# Reshaping a minibinder against Entamoeba Vps25

Target, vacuolar protein-sorting-associated protein 25 (Vps25) from Entamoeba: MTFGIPEFAKFPPFYTIQLVDKTKNQQLQLWSQLILKYCECIKKPIMKQSEFNKLPIFHNEELHRTLSENGIELVKEFMVNNNKIIDLNKSSKLILLYKPLREWGKELYEYGNSKGLIGQSDTFFSIENDKESVFYQMDDELLIEGLNSIKEQGKMKLVQHEGEYGIFWLK

Starting minibinder, 63 residues: MTPQELVEELIKNYGGLMTPSDIRTLRRFARRNPNASSEYILLMLEMFLQELEIEAEEEEEEQ

This is the structural model for those sequences.
């Protein structure tokens, strides 16, 4: 998947927060779509707040336009309020919901199933360092939130031993 | 209304606040988005109008 700048982001006024509430909400919806598409393209569903603030899509060099720091905060708040971002306040990380958490949970289950791990466990460290995993180099919090999102299905259990998180695949 | 018709209406009503570059930008935008909905075009034009009004206010303050 390659990221292409949409036509609305090539229009210079897009980078100036609108004053009229209806127009502002529509503008923020476009920013939300752009951010999620970008994060999906680079396969980065979780990041630190500081990384989010520095996403390259907030600056358009050809137009010489930048979304202000206040504008970035407004977009983030809009996305949190519209269930497009989960703000993990304690870790200062954001989950960008271009894919529902339940789909991340499904991916986690399929990882165990494909590796022959049903009835066994594996560590988050192992899963996150497997280059064939969709969780390669991902933060623990994504795995935790994905697992919790389908907890009721009784297919996986979060385990912890000596401070190390892992998953046990039940069935 | 087509994107071109909407842009030309904006130019008719607000052309006194526009530079030639502003007009070219609006016309190019319409040409690049021929199948866009009226709602989408009007949103983009509202953003453009806000910048024109801000620039006009800043020029009055500098004088």
């Amino acid at each position: 998947m390659t990221f292409g700048i949409p036509e609305f982001a090539k229009f210079p006024p897009f980078y100036t927060i609108q004053l009229v509430d209806k127009t502002k909400n529509q503008q923020l919806q476009l920013w939300s779509q752009l951010i999620l598409k970008y994060c999906e393209c680079i396969k980065k569903p979780i990041m630190k707040q500081s990384e989010f603030n520095k996403l390259p899509i907030f600056h358009n060099e050809e137009l010489h336009r930048t979304l202000s720091e206040n504008g970035i905060e407004l977009v983030k708040e809009f996305m949190v309020n519209n269930n497009k971002i989960i703000d993990l306040n304690k870790s200062s990380k954001l989950i960008l919901l271009y894919k529902p958490l339940r789909e991340w949970g499904k991916e986690l289950y399929e990882y165990g199933n494909s590796k022959g791990l049903i009835g066994q466990s594996d560590t988050f460290f192992s899963i996150e360092n497997d280059k064939e995993s969709v969780f390669y180099q991902m933060d623990d919090e994504l795995l935790i939130e994905g697992l919790n999102s389908i907890k009721e299905q009784g297919k996986m259990k979060l385990v912890q031993h000596e401070g190390e998180y892992g998953i046990f695949w039940l069935k | 209304m087509t994107p071109q018709e909407l842009v030309e209406e904006l130019i008719k009503n607000y052309g006194g606040l526009m530079t030639p570059s502003d007009i070219r930008t609006l016309r190019r935008f319409a040409r690049r988005n021929p199948n866009a909905s009226s709602e989408y075009i009007l949103l983009m034009l509202e953003m453009f109008l806000q910048e024109l009004e801000i620039e006009a206010e800043e020029e009055e303050e500098e004088q």

The target site combines nonpolar residues, including F8, F11, P13, F14 and L30, with polar neighbors, a loop spanning T16 to L19, and the charged R65.

In the starting binder, helix 2 rests T25, L26 and F29 on target F11. Helix 3 sets M44, M47 and F48 against the nonpolar patch, while its Q50 and E51 reach the target loop.

All structures and binding outcomes here are computed, and none has been measured. Each variant makes swaps in the best binder so far, called the reference, and is compared with it.

## L43→R/F48→W/Q50→N/E51→Q

Q: Does L43→R/F48→W/Q50→N/E51→Q reduce the binder's hold on the target?

A: Yes, the predicted hold is greatly reduced, with no reliable bound arrangement. In the reference, binder L43 lies against target T23 and Q26, and binder F48 against target F11 and P13, while the binder's Q50 and E51 hydrogen-bond to the target loop. Added bulk, shorter reach or altered charge could each be responsible. The starting design remains the reference.

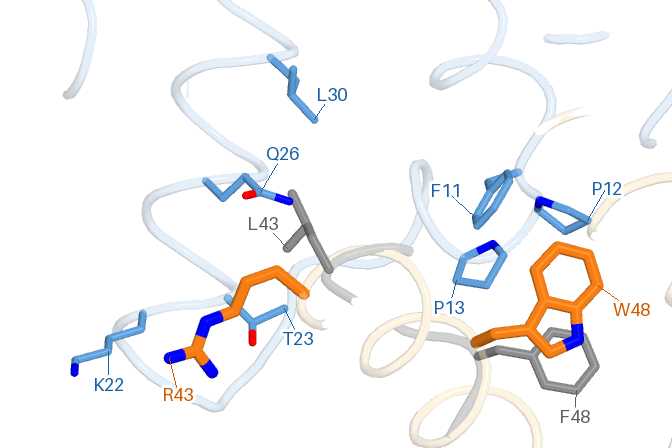
L43→R/F48→W near target F11, P13, T23 and Q26, with old side chains gray, new ones orange and target residues blue. The close-ups each come from a single predicted structure, whose polar contacts are dashed; the text goes by what most predictions agree on, which may be fewer bonds.

## E46→Y/F48→W

Q: Could E46→Y/F48→W boost binding?

A: No, predicted binding falls sharply, and the pair is dropped. Binder E46 only grazes target Q18 and T23, whereas binder F48 sits against target F11 and P13. Tryptophan may be too large there, but the variant cannot be placed with confidence, and tyrosine could share the blame.

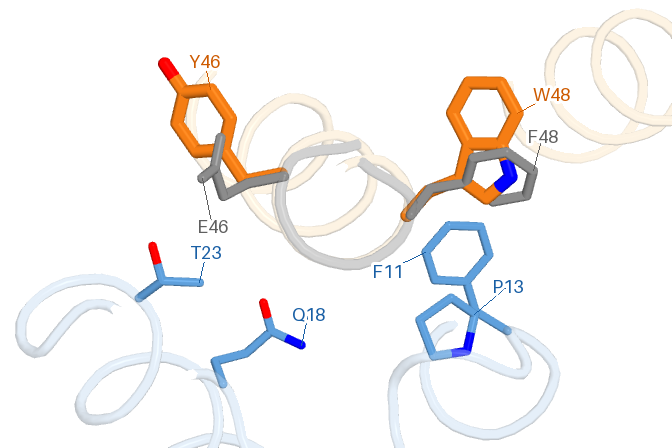
E46→Y/F48→W beside target F11, P13, Q18 and T23.

## Q50→I

Q: Does Q50→I strengthen or weaken the complex?

A: It greatly weakens the modelled complex and is discarded. Binder Q50 hydrogen-bonds to the backbone of target I17 and L19 and rests against target Q18 and L19. Isoleucine's side chain cannot form those bonds, which probably explains why no convincing binding mode remains.

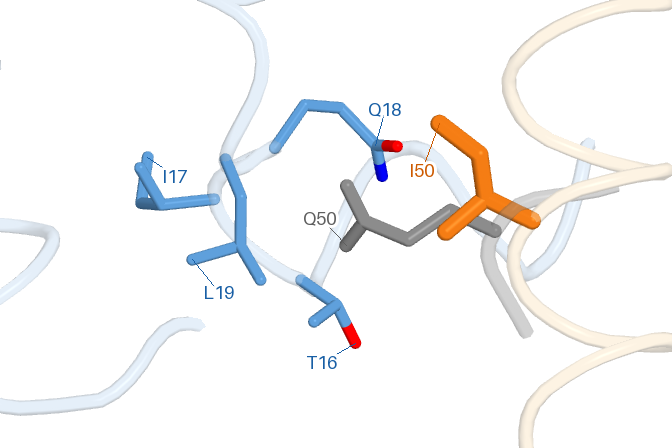
Q50→I beside target T16, I17, Q18 and L19.

## F48→D/E51→Q

Q: Which tag fits F48→D/E51→Q: better, worse or tie?

A: Worse, by a wide predicted margin, with no dependable placement on the target. Aspartate puts a charge where the binder's ring covers nonpolar target F11 and P13. Glutamine removes the charge behind binder E51's salt bridge to target R65. Either could be costly, and the reference stands.

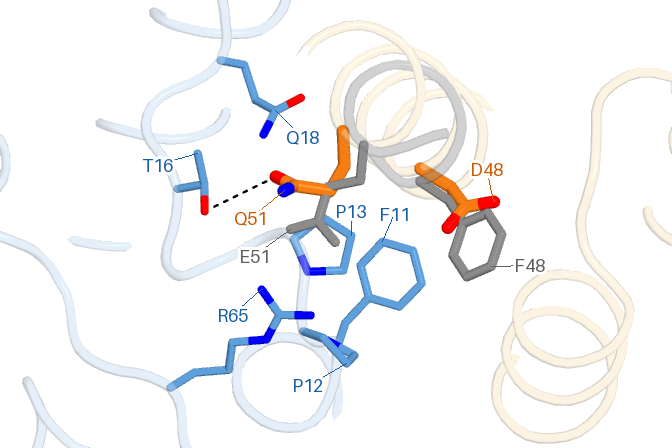
F48→D/E51→Q near target F11, P13, T16 and R65.

## M47→F

Q: What is the expected affinity change for M47→F?

A: An increase, making this the new reference. Binder M47, on helix 3, nestles among target P13, F14, Q18 and Q27. Phenylalanine keeps these contacts and also reaches target T23 and L30, although binder L43 loses touch with target T23. The broad, rigid ring probably fills this space more completely.

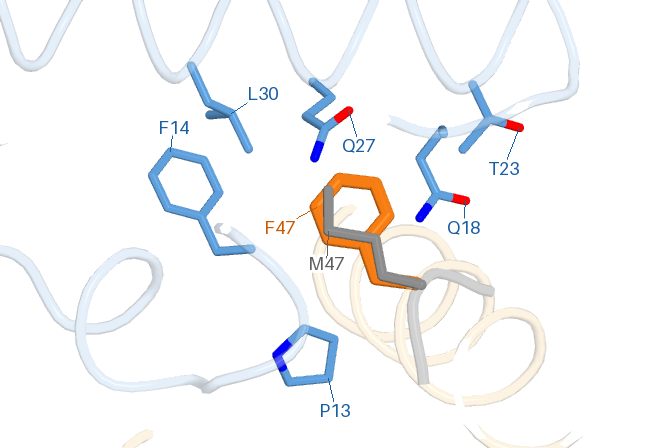
M47→F among target P13, F14, Q18, T23, Q27 and L30.

## F48→M

Q: Which word suits binding after F48→M: stronger or weaker?

A: Weaker, by prediction, so the reference keeps F48. Both side chains touch target F11 and P13, so the contacts alone do not explain the loss. A flexible methionine may cover those rings less snugly.

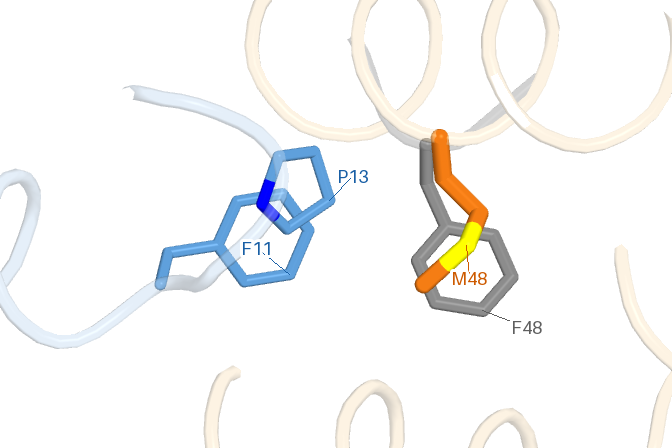
F48→M against target F11 and P13.

## I41→M

Q: Does I41→M loosen the binder's hold?

A: No, the predicted hold becomes firmer, and the swap is carried forward. Neither side chain at this helix 3 position makes lasting contact with the target, so any benefit is presumably indirect, perhaps through the binder's own packing.

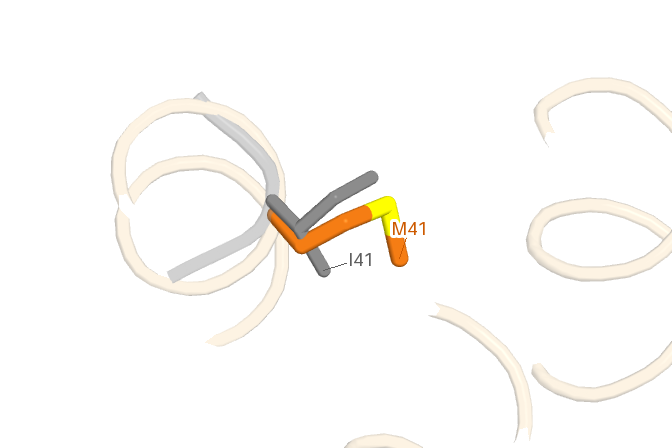
I41→M, with no target residue near enough to draw.

## L26→S

Q: Could L26→S raise affinity?

A: No, computed affinity drops steeply, and the reference is unchanged. Binder L26, on helix 2, leans on target F11, whereas the variant finds no trustworthy fit. Small, polar serine probably leaves that ring less covered and may also unsettle the helix.

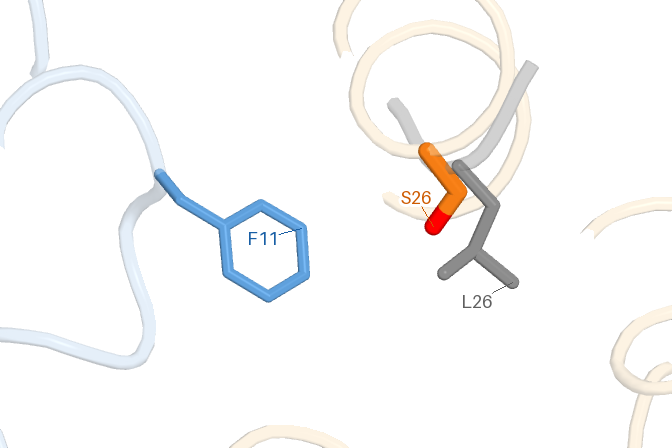
L26→S beside target F11.

## I23→M/N35→G/E46→R/F48→M

Q: Does I23→M/N35→G/E46→R/F48→M strengthen or weaken the complex?

A: It strengthens the predicted complex, and all four swaps join the reference. Binder positions 23, in helix 2, and 35, in a loop, have no persistent target contact before or after. Binder E46 hydrogen-bonds to target T23 in the outgoing reference, while arginine only brushes target Q18 and T23. Binder M48 still meets target F11 and P13.

These contacts do not explain the gain. Since F48→M alone is unfavorable in an earlier reference, the other swaps may offset it or change how it fits.

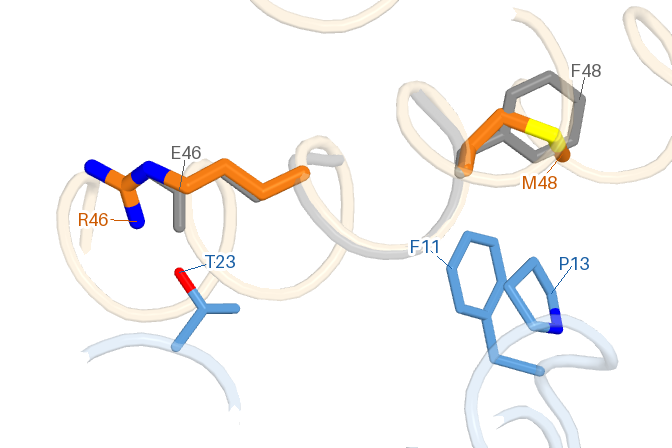
E46→R/F48→M near target F11, P13 and T23.

## L26→V/F47→N/Q50→Y/E51→L

Q: Is L26→V/F47→N/Q50→Y/E51→L better, worse or a tie?

A: Far worse in predicted binding, with no credible complex, so it is set aside. The swaps shorten a side chain touching target F11, remove the ring beside target P13 and F14, and replace the binder's polar partners for the target loop and R65. Their separate costs cannot be told apart.

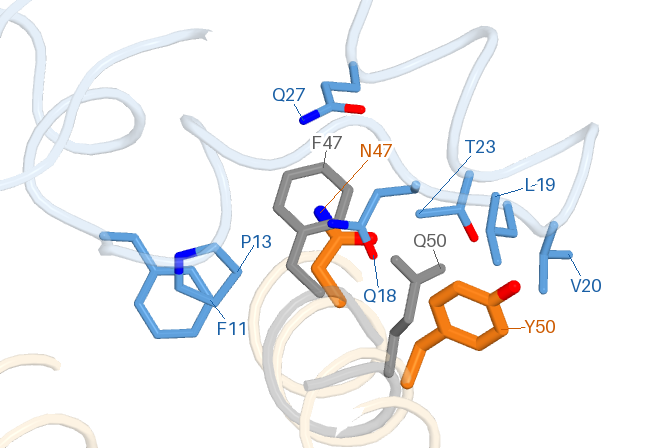
F47→N/Q50→Y near target P13, Q18, L19 and Q27.

## T25→Y/L26→I/F47→H/E51→Q

Q: How is affinity expected to change with T25→Y/L26→I/F47→H/E51→Q?

A: A large decrease is expected, the bound geometry is uncertain, and nothing is kept. Binder T25 touches target F11 and P12, and binder L26 also meets target F11, so new shapes there may fit poorly. Histidine is more polar than binder F47, and glutamine cannot preserve the salt bridge to target R65. Any of these could contribute.

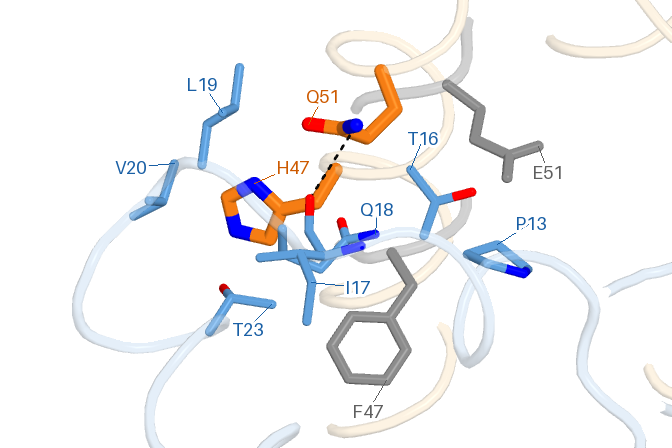
F47→H/E51→Q near target P13, T16, Q18 and T23.

## I54→E

Q: Is binding stronger or weaker with I54→E?

A: Neither; it is predicted to be about equal, and the reference keeps I54. This helix 3 residue skims target L19, and glutamate skims target T16 and L19. Binder R32 gains contact with target E7, and binder E51 settles against target T16, without clear benefit. Position 54 seems peripheral enough to tolerate a charge.

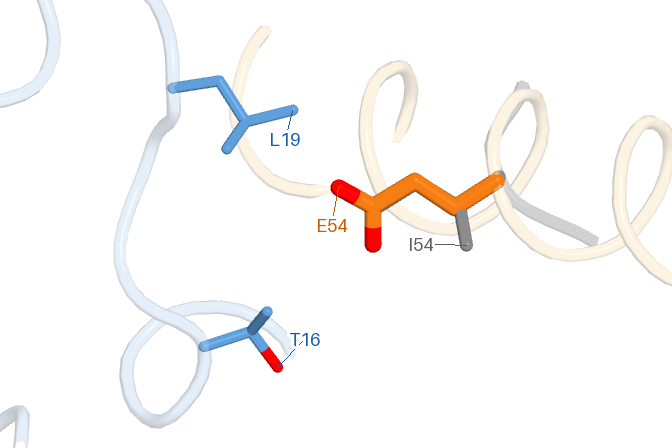
I54→E beside target T16 and L19.

## M44→L/F47→N

Q: Does M44→L/F47→N reduce the binder's grip?

A: Yes, the modelled grip is much reduced, no clear docking emerges, and the reference stays. Binder M44 contacts target F8 and F11, while binder F47 spans target P13, F14, Q18, T23 and Q27. Small, polar asparagine plausibly leaves a gap, although branched leucine may also fit badly.

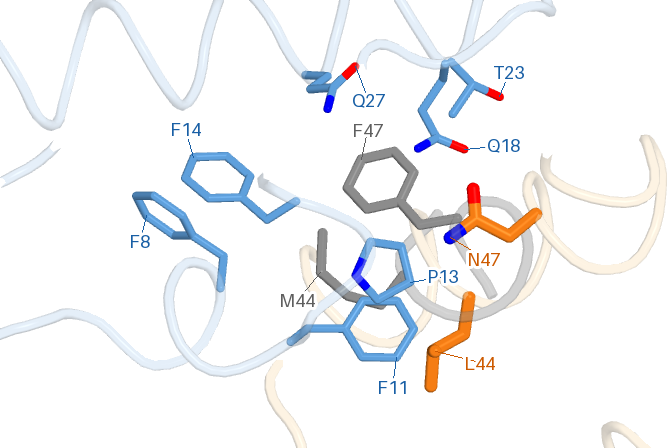
M44→L/F47→N near target F8, F11, P13 and F14.

## T25→I/M44→F/F47→M/M48→F

Q: Could T25→I/M44→F/F47→M/M48→F boost binding?

A: No, predicted binding stays about level, and the variant is not adopted. Binder F44 adds target L30 to methionine's contacts, while binder M47 gives up target T23. Binder positions 25 and 48 keep their partners. Elsewhere, binder R32 replaces N33 against target E7, binder L43 regains target T23, and binder Y40 stops resting against target F8. Gains and losses may cancel.

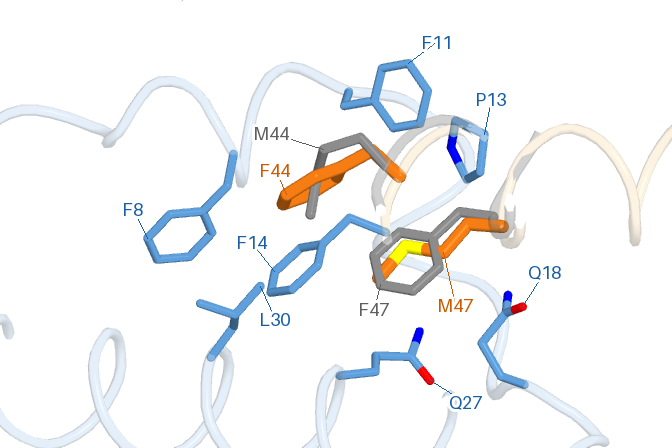
M44→F/F47→M among target F8, F11, P13, F14 and L30.

## K12→R

Q: Does K12→R strengthen or weaken the complex?

A: It does neither appreciably in the prediction, so the reference keeps K12. The swap preserves a positive charge on helix 1, where neither side chain steadily engages the target. Binder R32 picks up contact with target E7, to no evident advantage.

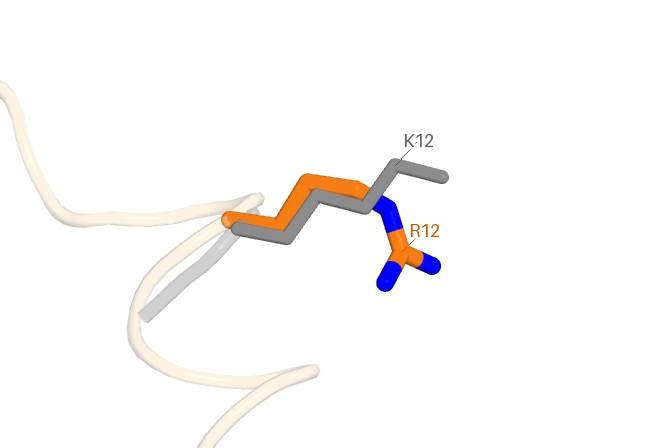
K12→R, with no target residue close enough to show.

## L10→F/M44→F

Q: Which tag belongs on L10→F/M44→F: better, worse or tie?

A: Better in predicted binding, and it becomes the reference. Binder F44 retains target F8 and F11 and extends to target L30, while binder F47 now also meets target F11. Binder R32 again replaces N33 against target E7, and binder Y40 no longer leans on target F8.

An aromatic ring plausibly suits this nonpolar patch. However, binder position 10, on helix 1, could help internally despite lacking stable target contact before or after, so the credit belongs to the pair.

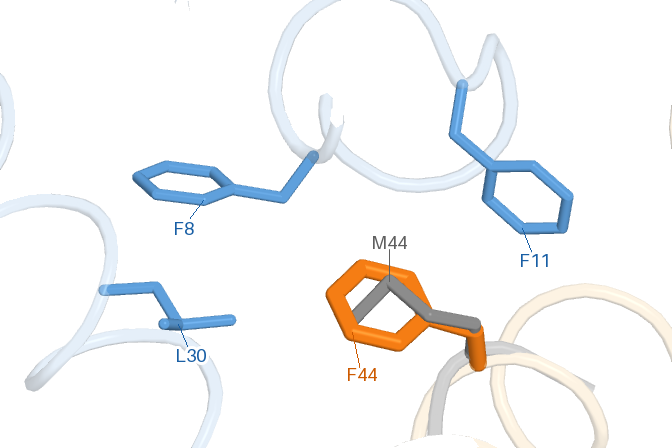
M44→F against target F8, F11 and L30.

## F47→R

Q: What affinity change is expected for F47→R?

A: A large predicted decrease, with no well-defined complex, so the reference keeps F47. Its ring touches target F11, P13, F14, Q18, T23 and Q27. Arginine probably sacrifices that fit while burying a charge without an acidic partner.

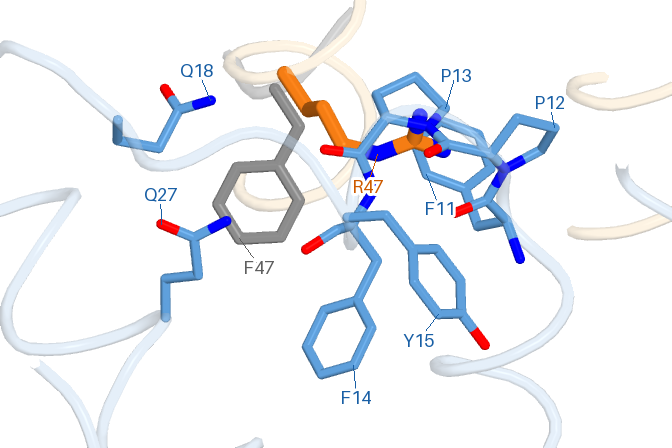
F47→R laid onto the earlier design's pose, near target F11, P13, F14, Q18 and Q27.

## The resulting design

The best design overall: MTPQELVEEFIKNYGGLMTPSDMRTLRRFARRNPGASSEYMLLFLRFMLQELEIEAEEEEEEQ

It carries L10→F/I23→M/N35→G/I41→M/M44→F/E46→R/M47→F/F48→M. Its predicted binding is far better than the starting design's, and its interface is modelled with confidence.

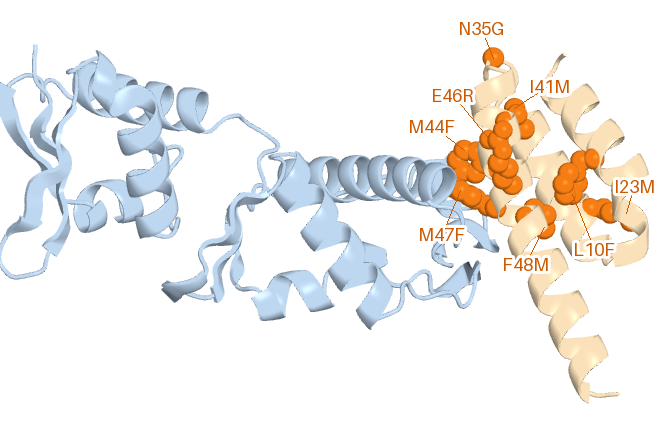
The whole final complex, with the target pale blue, the binder pale orange and side chains that differ from the start as orange spheres.

## What this target wants from a binder

The predictions favor close nonpolar cover over target F8, F11, P13, F14 and L30. Phenylalanine at binder position 47 has the clearest support, while phenylalanine at 44 is supported only alongside another swap. Position 48 accepts phenylalanine or methionine, with phenylalanine ahead in the direct comparison. On helix 2, binder T25, L26 and F29 cover target F11, with leucine preferred to serine at 26.

They also favor keeping the polar anchors: binder Q50 for the backbone of target I17 and L19, and binder E51 for target T16 and R65, although E51 is never swapped alone. Positions away from the interface can help too, as methionine at binder 41 suggests.

The clearest things to avoid in the binder are arginine at 47, serine at 26 and isoleucine at 50. Asparagine or histidine at 47, tryptophan or aspartate at 48, and an uncharged residue at 51 also look unfavorable in the predictions, though only on the evidence of combined swaps.